# Reading the interface of a minibinder against an ester cyclase

The starting design is a helical minibinder of 63 residues that lays its second helix against an ester cyclase from Pseudomonadota. All structures and outcomes here come from computation, and none has been confirmed by experiment.

Target sequence, possibly one domain of the protein: MSPVKKTMISALLLFASVQPLYAQTPAEIMQTFYQVADSRPLDQNKLAGFFADSFTDHDPQPGHADSNGEMMAAFYDLLLAASEDAVHEITFIEPVGGNKALVRWKWKGTHTGDLFGVPASGNRFDIAGMELWEFNDAGKITGLWHVEDVAKLFAQIGQQ

Starting binder: SLEDELKEVVKRMRKVMKEIIELMENMDPDDPTPEERRELARLLVKFSFLMQRMQYILQEMRQ

A model of the two together, with the target as the first chain:
Amino acid sequence: MSPVKKTMISALLLFASVQPLYAQTPAEIMQTFYQVADSRPLDQNKLAGFFADSFTDHDPQPGHADSNGEMMAAFYDLLLAASEDAVHEITFIEPVGGNKALVRWKWKGTHTGDLFGVPASGNRFDIAGMELWEFNDAGKITGLWHVEDVAKLFAQIGQQ
Amino acid sequence: SLEDELKEVVKRMRKVMKEIIELMENMDPDDPTPEERRELARLLVKFSFLMQRMQYILQEMRQ
């Protein structure tokens, strides 16, 4: 192989190895995730598709036997059914290490449908959440640690 | 009252659990359809939501 051909092949291999540097980061994926999660109607297949088969919810809510992408999509669909205008207002999304994204949001809306078994109140709600999302090398979600201010939500929507 | 809300939540939990059981009895556990998987997921999340509300009510009643 001539020196010129060897240099051209090496440059092509180097250029090919740079291509992964333009793949979506965990933080960029979570921006897209919440755009999909707040969409009306929700594309449940697209939302479930963010999750790896090995997904683990490290802070499972009561009554969950297991969690997976389909249950996560159903969760966000039920949130949309509870409010015609609710959105996750992103406060920040920050990379953590090479494979995680830390997300803080305010979930805001008008309570116009059943939410956590509470009939529509017409009340405004505004609660904070904090989430740590974990990803594999294919960019699929493999883990979640999370807290949400559910007691504050119940106080906001349960007043008559 | 909190007691009335608790009774209503429990009533709805029984209804959702019955729906889950009926769905599972009518599906092939080795080959559920996409529609069956989605409906099961929805019912399981609804049950979890009701359980969270029940726990909140029970905590409020202890105060």
């Amino acid at each position: 192989m001539s020196p010129v051909k060897k240099t051209m092949i090496s440059a092509l291999l180097l250029f090919a190895s740079v291509q992964p540097l333009y793949a979506q980061t965990p933080a960029e994926i979570m921006q897209t995730f919440y755009q999909v999660a707040d969409s009306r109607p929700l594309d449940q297949n697209k939302l479930a598709g963010f999750f790896a088969d090995s997904f683990t919810d490290h802070d499972p809510q009561p009554g969950h036997a297991d969690s997976n992408g389909e249950m996560m999509a159903a969760f966000y669909d039920l949130l949309l059914a509870a409010s015609e205008d609710a959105v996750h207002e992103i406060t920040f999304i920050e990379p953590v290490g090479g494979n995680k994204a830390l997300v803080r949001w305010k979930w805001k809306g008008t309570h116009t449908g059943d939410l956590f078994g509470v009939p529509a109140s017409g009340n405004r709600f505004d609660i904070a959440g904090m989430e740590l999302w974990e990803f594999n090398d294919a960019g699929k979600i493999t883990g979640l640690w999370h807290v949400e201010d559910v007691a504050k939500l119940f106080a906001q929507i349960g007043q008559q | 009252s909190l007691e009335d809300e608790l009774k209503e939540v429990v009533k709805r939990m029984r209804k959702v659990m019955k729906e889950i059981i009926e769905l599972m009895e009518n599906m092939d556990p080795d080959d559920p359809t996409p529609e069956e998987r989605r409906e099961l997921a929805r019912l399981l999340v609804k049950f979890s939501f009701l359980m969270q509300r029940m726990q909140y009510i029970l905590q409020e009643m202890r105060q």

At one end of the interface, binder Arg37 forms a salt bridge with target Glu70. Binder Ala41, Leu44, Val45, Lys46 and Phe49 follow a largely hydrophobic surface that includes target Met71, Phe75, Leu78 and Phe116. Binder Ser48, Met51, Gln52 and Gln55 meet the target loop around Pro62, while binder Arg53 and Tyr56 reach target Phe154. Every mutation below is in the binder.

## Round 1

Q: Phe49 rests against target Phe75, Leu78, Leu79 and Phe116. With Phe49→Met, would the complex be more or less stable?

A: More stable, by prediction, and this becomes the running best. Met49 keeps these partners except Leu79, and binder Val45 loses target Ala74. With no contacts gained, the benefit may come from flexible methionine fitting the patch more comfortably than a rigid ring.

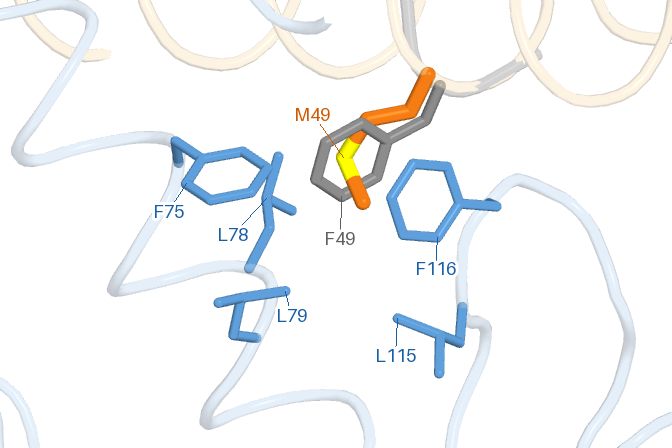
Phe49→Met, old side chain gray and new orange, with target Phe75, Leu78, Leu79 and Phe116 in blue. The close-ups each come from a single predicted structure, whose polar contacts are dashed; a bond that most other predictions lack is treated as absent in the text.

## Round 2

Q: Met49 meets target Phe75, Leu78 and Phe116, Gln52 meets target Gln61, Pro62 and Phe116, and Tyr56 meets target Ala151 and Phe154. Ser1 has no lasting partner. Would weaker binding be expected from Ser1→His, Met49→Ile, Gln52→Trp and Tyr56→Lys?

A: Yes, much weaker binding is predicted, and no reliable binding mode emerges. Tryptophan may crowd the target loop and lysine may replace the aromatic ring poorly, but the effects cannot be separated.

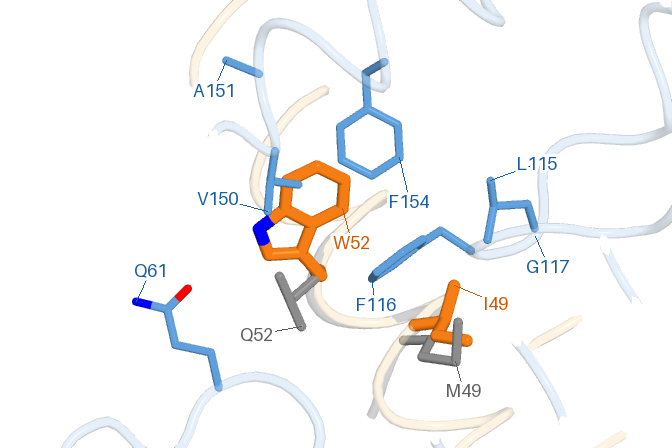
Gln52→Trp and Met49→Ile, overlaid on the earlier pose near target Gln61, Phe116 and Phe154.

## Round 3

Q: Leu50 grazes target Phe116 and Gly117, and Tyr56 lies against target Ala151 and Phe154. Are Leu50→Glu and Tyr56→Trp worth making?

A: Probably not; binding is predicted to fall sharply. The binder's placement becomes uncertain. A charge beside a hydrophobic patch or an oversized ring could each be responsible.

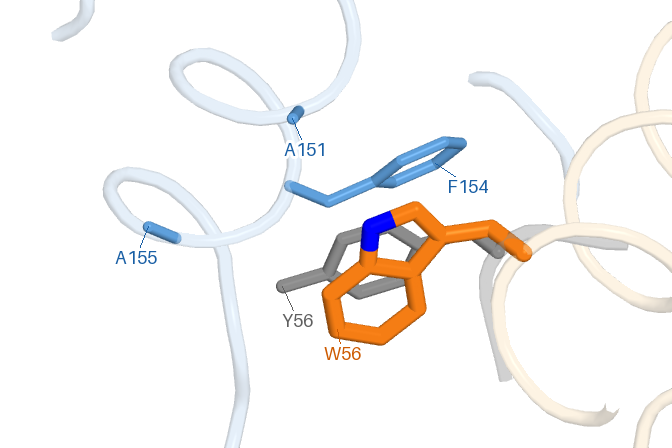
Tyr56→Trp, overlaid on the earlier pose beside target Ala151, Phe154 and Ala155.

## Round 4

Q: Leu44 only brushes target Met71. How would you describe the impact of Leu44→Met on binding?

A: Strongly negative, by prediction, with no dependable pose. The light original contact does not explain why so conservative a mutation costs so much.

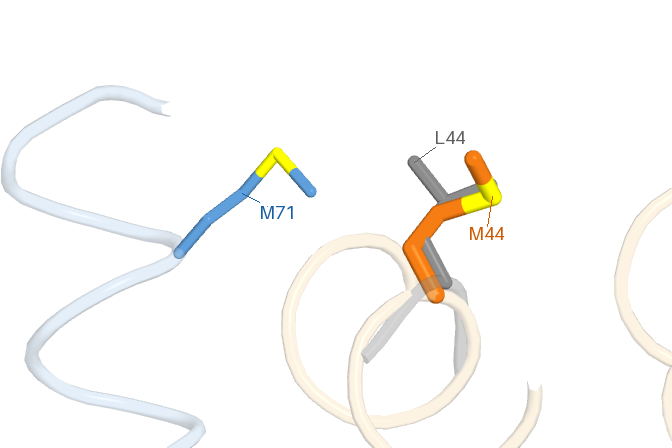
Leu44→Met, overlaid on the earlier pose beside target Met71.

## Round 5

Q: Ser48 hydrogen-bonds to the target backbone at Pro62. Arg53 does so at Gly117 and also touches target Val118 and Phe154. Gln52 contacts target Gln61, Pro62 and Phe116, and Tyr56 contacts target Ala151 and Phe154. Do Ser48→Thr, Gln52→Ser, Arg53→Val and Tyr56→Phe help or hurt?

A: They hurt predicted binding badly, leaving the complex ill-defined. Shorter side chains at 52 and 53 may fail to reach the target loops, though neither is tested alone.

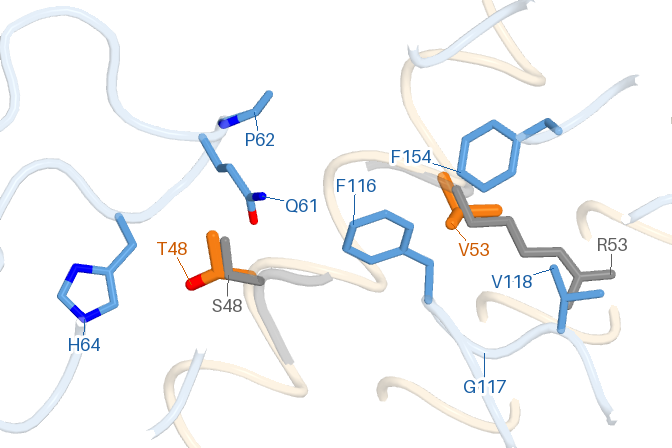
Arg53→Val and Ser48→Thr with target Pro62, His64, Gly117 and Phe154.

## Round 6

Q: Ala41 sits against target Glu70 and Met71, Val45 against target Met71, Phe75 and Leu78, and Met49 against target Phe75, Leu78 and Phe116. Ser48 hydrogen-bonds to target Pro62. Should Ala41→Met, Val45→Pro, Ser48→Ile and Met49→Tyr go into affinity maturation?

A: No; they are expected to undermine binding severely. No clear pose results. Proline is a natural suspect because it interrupts a helix's backbone hydrogen bonds, but the larger side chains may also crowd the interface.

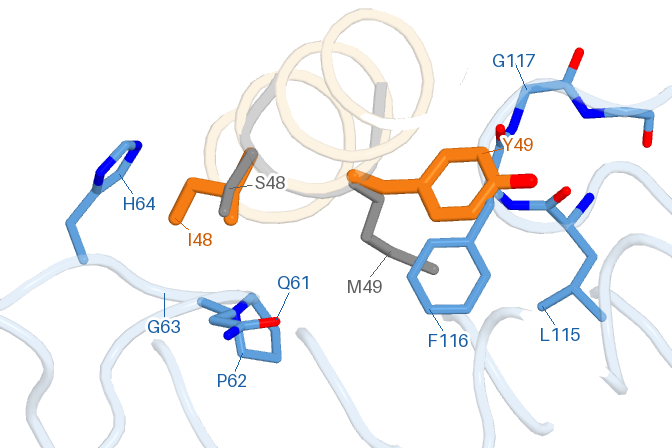
Met49→Tyr and Ser48→Ile, overlaid on the earlier pose near target Pro62, His64 and Phe116.

## Round 7

Q: The methyl group of Ala41 tucks against target Glu70 and Met71. With Ala41→Phe, would the complex be more or less stable?

A: Far less stable, as modelled, and the binder has no trustworthy placement. This lone mutation suggests that the binder and target helices pass too closely here to admit a ring.

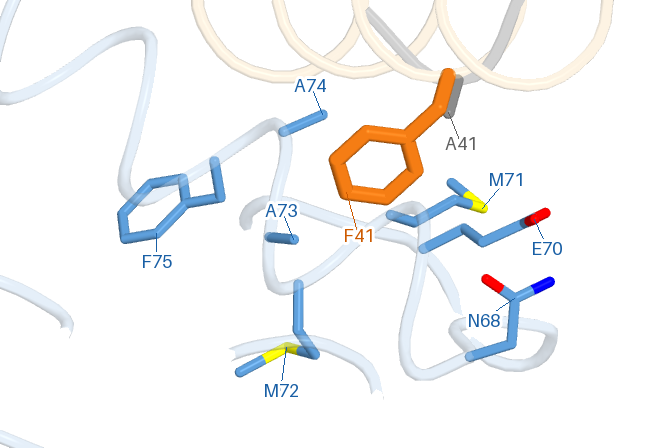
Ala41→Phe, overlaid on the earlier pose against target Glu70, Met71 and Ala74.

## Round 8

Q: Ala41 touches target Glu70 and Met71, and a turn along, Val45 touches target Met71, Phe75 and Leu78. Would weaker binding be predicted for Ala41→His and Val45→Tyr?

A: Yes, a large loss is expected, with no settled binding mode. Rings on successive turns plausibly hold the helices apart.

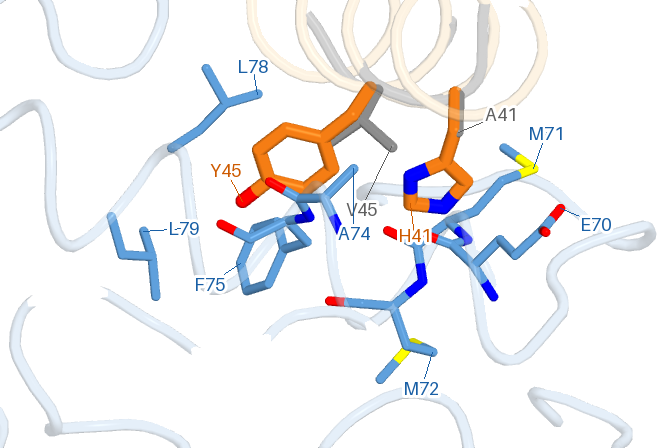
Val45→Tyr and Ala41→His, overlaid on the earlier pose against target Glu70, Met71, Phe75 and Leu78.

## Round 9

Q: Ala41 adjoins target Glu70 and Met71, while Met49 nestles among target Phe75, Leu78 and Phe116. Are Ala41→His and Met49→Tyr worth it?

A: Probably not; predicted binding drops steeply and the pose is unresolved. Both may contribute, since phenylalanine already compares poorly with the current residue at each position.

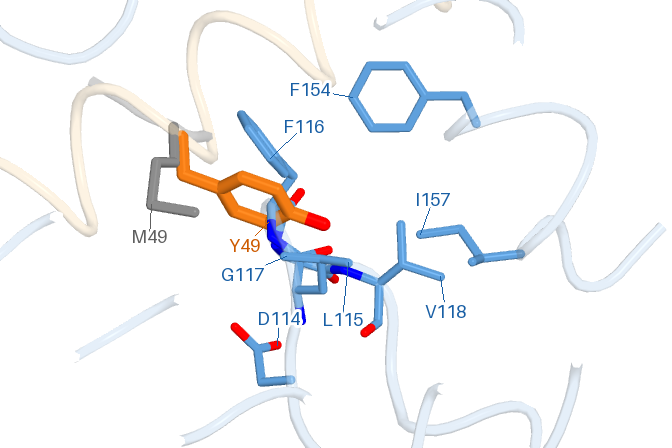
Met49→Tyr, overlaid on the earlier pose near target Leu115, Phe116 and Val118.

## Round 10

Q: Leu2 and Glu5 have no consistent target partners, and Leu44 skims target Met71. Arg53 hydrogen-bonds to target Gly117 and lies along target Val118 and Phe154. What is the impact of Leu2→Val, Glu5→Gln, Leu44→Glu and Arg53→Lys?

A: Very negative for computed binding, with no credible arrangement of the complex. Glu44 may be repelled by target Asp66 and Glu70, and lysine may not reproduce arginine's contacts.

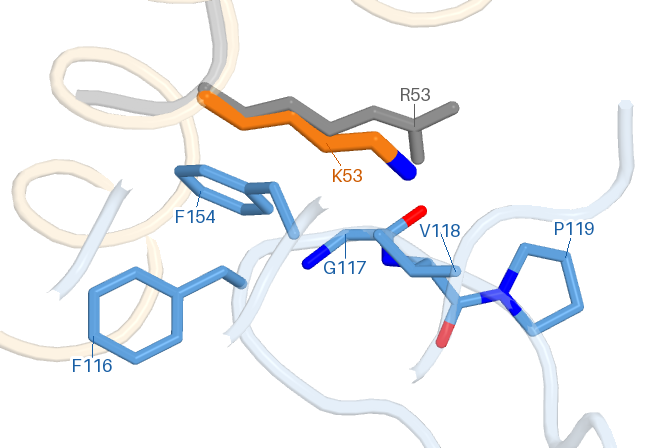
Arg53→Lys, overlaid on the earlier pose near target Gly117, Val118 and Phe154.

## Round 11

Q: Arg38 touches target Gln44 and hydrogen-bonds to target Asn45. Ser48 and Arg53 bond to the target backbone at Pro62 and Gly117 respectively, and Glu5 has no regular partner. Do Glu5→Gln, Arg38→Gln, Ser48→Asn and Arg53→Phe help or hurt?

A: They hurt greatly, by prediction, and the binder shifts. Gln5 hydrogen-bonds to target Gln160, Asn48 touches target Pro62, and Phe53 meets target Val118, Phe154, Ile157 and Gly158. However, the original hydrogen bonds at 38, 48 and 53 vanish, as does the salt bridge from binder Arg37 to target Glu70. The new contacts apparently cannot repay the disturbance.

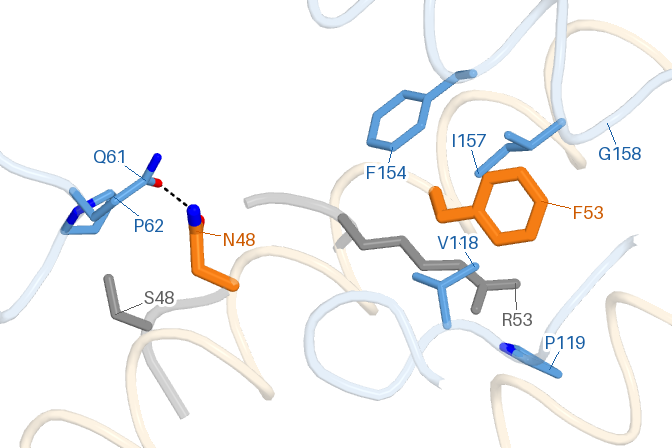
Arg53→Phe and Ser48→Asn with target Pro62, Val118, Phe154 and Ile157.

## Round 12

Q: Arg37 pairs with target Glu70, and Tyr56 covers target Ala151 and Phe154. Should Arg37→His and Tyr56→Asp go into affinity maturation?

A: No; modelled binding suffers heavily, and the pose is in doubt. Short, mostly neutral histidine probably loses the salt bridge, while aspartate brings charge to a nonpolar surface, so both ends of the interface may weaken.

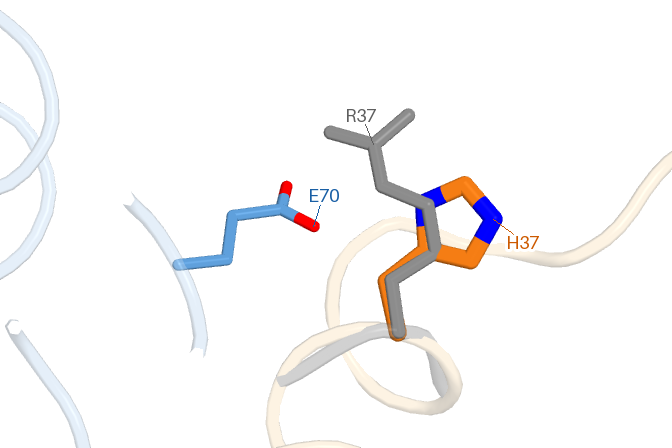
Arg37→His, overlaid on the earlier pose beside target Glu70.

## Round 13

Q: Arg12, on the first helix, forms a salt bridge with target Asp114 and a hydrogen bond with target Gly117. Ala41 abuts target Glu70 and Met71, Leu44 grazes that methionine, and Ser1 is unengaged. With Ser1→Asn, Arg12→Ile, Ala41→Glu and Leu44→Phe, would the complex be more or less stable?

A: Much less stable, by prediction, without a convincing pose. Likely causes include the lost salt bridge and a larger, acidic residue at 41 facing target Glu70.

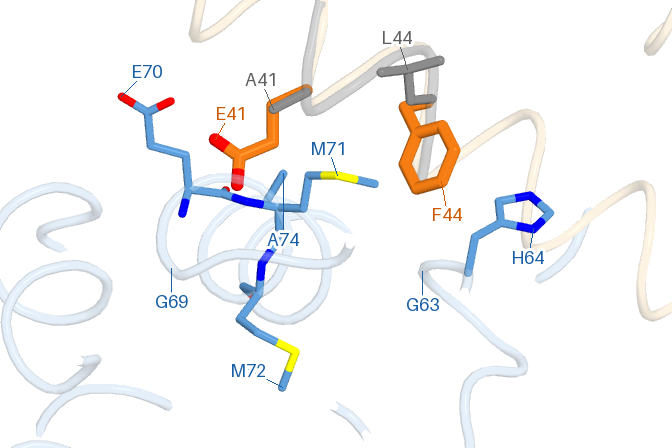
Leu44→Phe and Ala41→Glu, overlaid on the earlier pose near target His64, Glu70 and Met71.

## Round 14

Q: Ala41 contacts target Glu70 and Met71, and Met49 contacts target Phe75, Leu78 and Phe116. Leu50 brushes target Phe116 and Gly117, and Glu5 is unengaged. Is weaker binding expected from Glu5→Lys, Ala41→Val, Met49→Phe and Leu50→Met?

A: Yes, far weaker binding is predicted. Lys5 bonds to the target backbone at Gln159 and Gln160, Val41 keeps alanine's partners, Phe49 meets target Gln61, Phe75 and Phe116, and Met50 settles onto target Phe116 and Gly117. Target Asp114 trades binder Arg12 for Lys46, and binder Gln52 loses target Phe116. Reversing round 1 and enlarging position 41 may outweigh the added contacts.

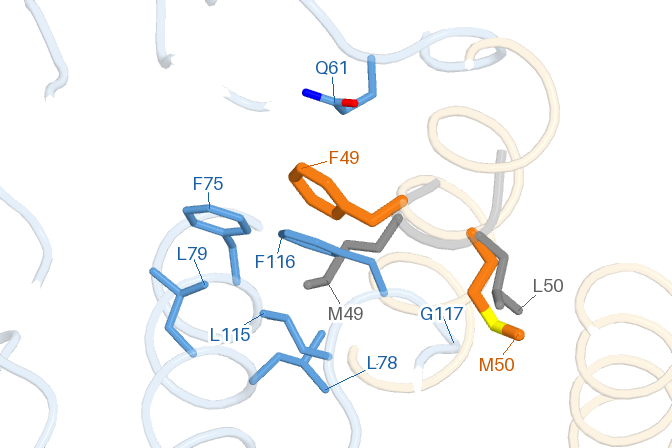
Met49→Phe and Leu50→Met with target Gln61, Phe75, Phe116 and Gly117.

## Round 15

Q: Ser48 hydrogen-bonds to target Pro62, while Arg53 bonds to target Gly117 and leans on target Val118 and Phe154. Are Ser48→Asn and Arg53→Leu worth it?

A: Not for binding; little change is expected, and the running best stays. Both hydrogen bonds go, but Asn48 touches target Gln61, Leu53 preserves arginine's packing, and binder Lys46 closes on target Leu78. Packing may thus matter more than charge at 53, and Asn48 alone seems unlikely to explain round 11.

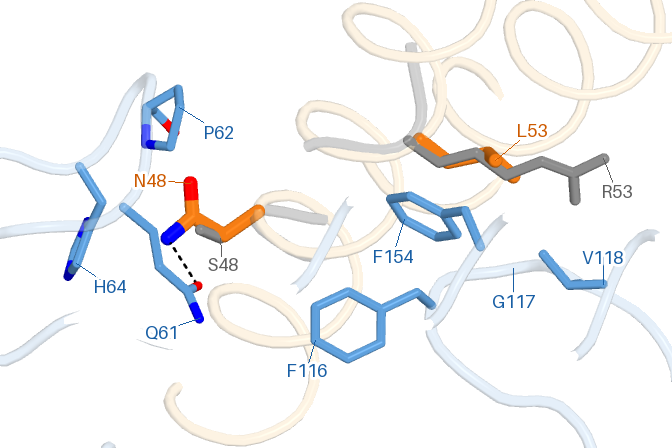
Arg53→Leu and Ser48→Asn with target Gln61, Gly117, Val118 and Phe154.

## Round 16

Q: Lys46 just reaches target Leu78, and Phe47 makes no sustained contact. How would you describe the impact of Lys46→Ile and Phe47→Tyr?

A: Positive for predicted binding, and both join Met49 in the running best. Ile46 rests on target Leu78, while Tyr47 still has no regular partner. Isoleucine plausibly extends the hydrophobic interface, although an indirect contribution from tyrosine cannot be excluded.

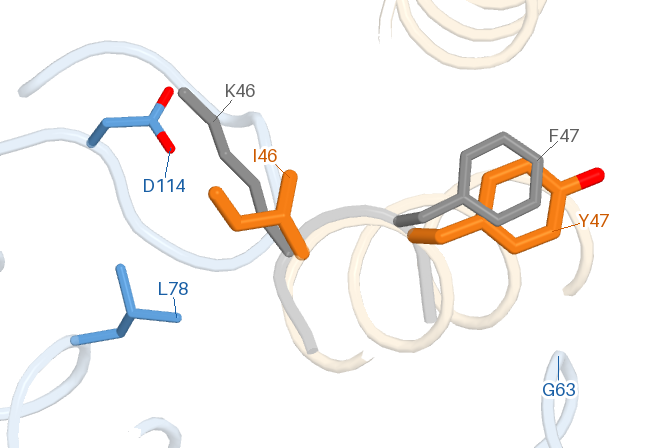
Lys46→Ile and Phe47→Tyr with target Gly63, Leu78 and Asp114.

## Round 17

Q: Leu44 now lies against target Met71, while Glu5, Asp31 and Ile57 have no persistent target contacts. Do Glu5→Leu, Asp31→Ile, Leu44→Lys and Ile57→Leu help or hurt?

A: They help, by prediction, and all are carried forward. Lys44 keeps the contact with target Met71 and adds a salt bridge to target Asp66, while the others remain unengaged. Lysine's nonpolar stem and charged tip seem to suit this spot, making it the likeliest contributor, though it is not tested alone.

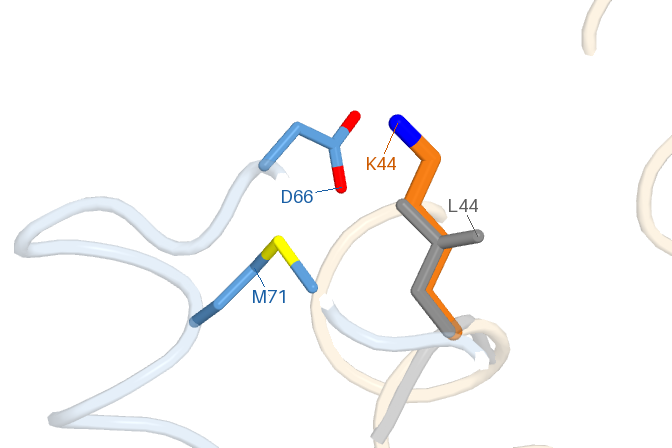
Leu44→Lys with target Asp66 and Met71.

## Round 18

Q: Gln55 leans on target Pro62. Should Gln55→Glu go into affinity maturation?

A: No; it is predicted to weaken binding greatly, leaving the placement uncertain. The shape hardly changes, so charge is the probable cause: a carboxylate is costlier than an amide to shield from water against a proline ring.

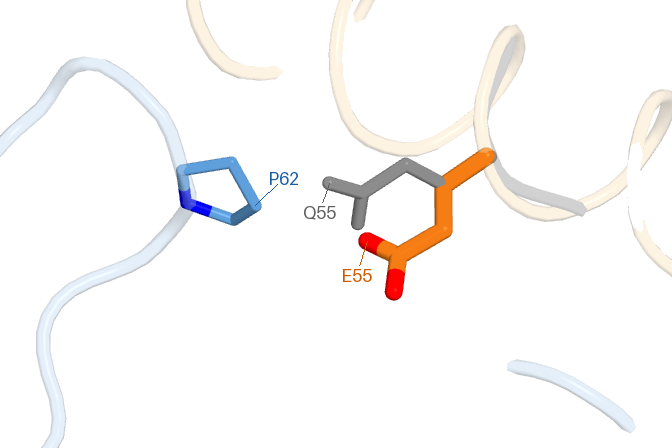
Gln55→Glu, overlaid on the earlier pose beside target Pro62.

## Round 19

Q: Pro34 has no lasting target partner, and Gln55 touches target Pro62. With Pro34→Gln and Gln55→Glu, would the complex be more or less stable?

A: Far less stable, as computed, again with no reliable pose. Glu55 suffices for such a loss in round 18. Gln34 does not rescue it, and its own effect is unknown.

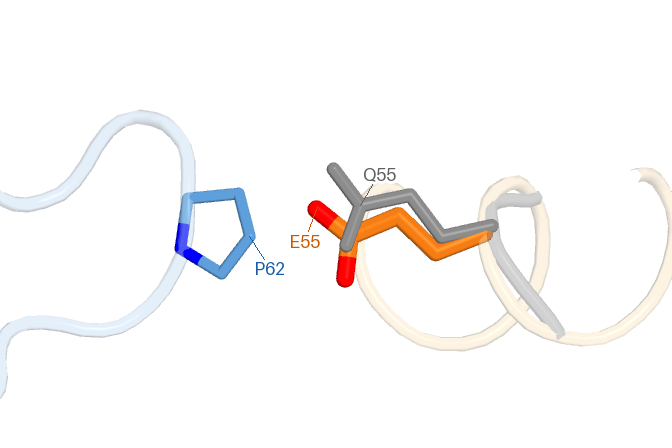
Gln55→Glu in this variant, overlaid on the earlier pose next to target Pro62.

## The best design

The design from round 17 is the best overall and is predicted to bind far better than the start. It carries Glu5→Leu, Asp31→Ile, Leu44→Lys, Lys46→Ile, Phe47→Tyr, Phe49→Met and Ile57→Leu.

Final binder: SLEDLLKEVVKRMRKVMKEIIELMENMDPDIPTPEERRELARLKVIYSMLMQRMQYLLQEMRQ

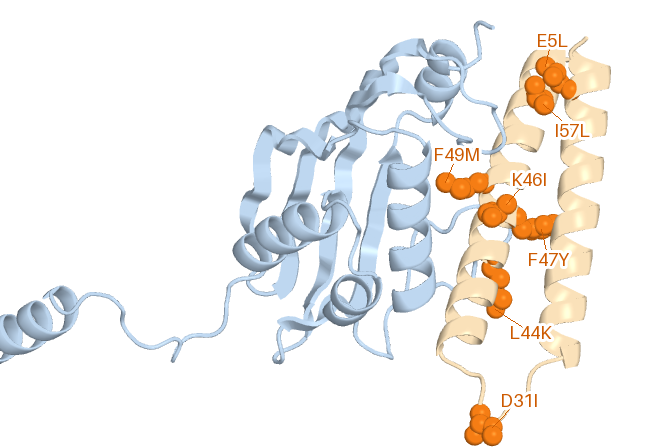
The final complex, with the target pale blue, the binder pale orange and side chains that differ from the start as orange spheres.

## What this target wants

The predictions favor a helix with a closely fitting hydrophobic center against target Met71, Phe75, Leu78 and Phe116. In the binder, that means small alanine at 41, aliphatic residues at 45 and 46, and flexible methionine at 49. Single mutations support the choices at 41 and 49, while the others rest on combined changes.

Around this center, the favored design sets binder Arg12, Arg37 and Lys44 against target Asp114, Glu70 and Asp66 respectively. Uncharged binder Ser48, Met51, Gln52 and Gln55 line the target's Pro62 loop, and binder Arg53 and Tyr56 cover target Phe154. Leucine at 53 is tolerated alongside asparagine at 48.

The predictions disfavor bulk at binder position 41, rings at 49, methionine at 44 and negative charge at 55. Proline at 45 and acidic residues at 41, 44, 50 or 56 also look risky, although they appear only alongside other mutations.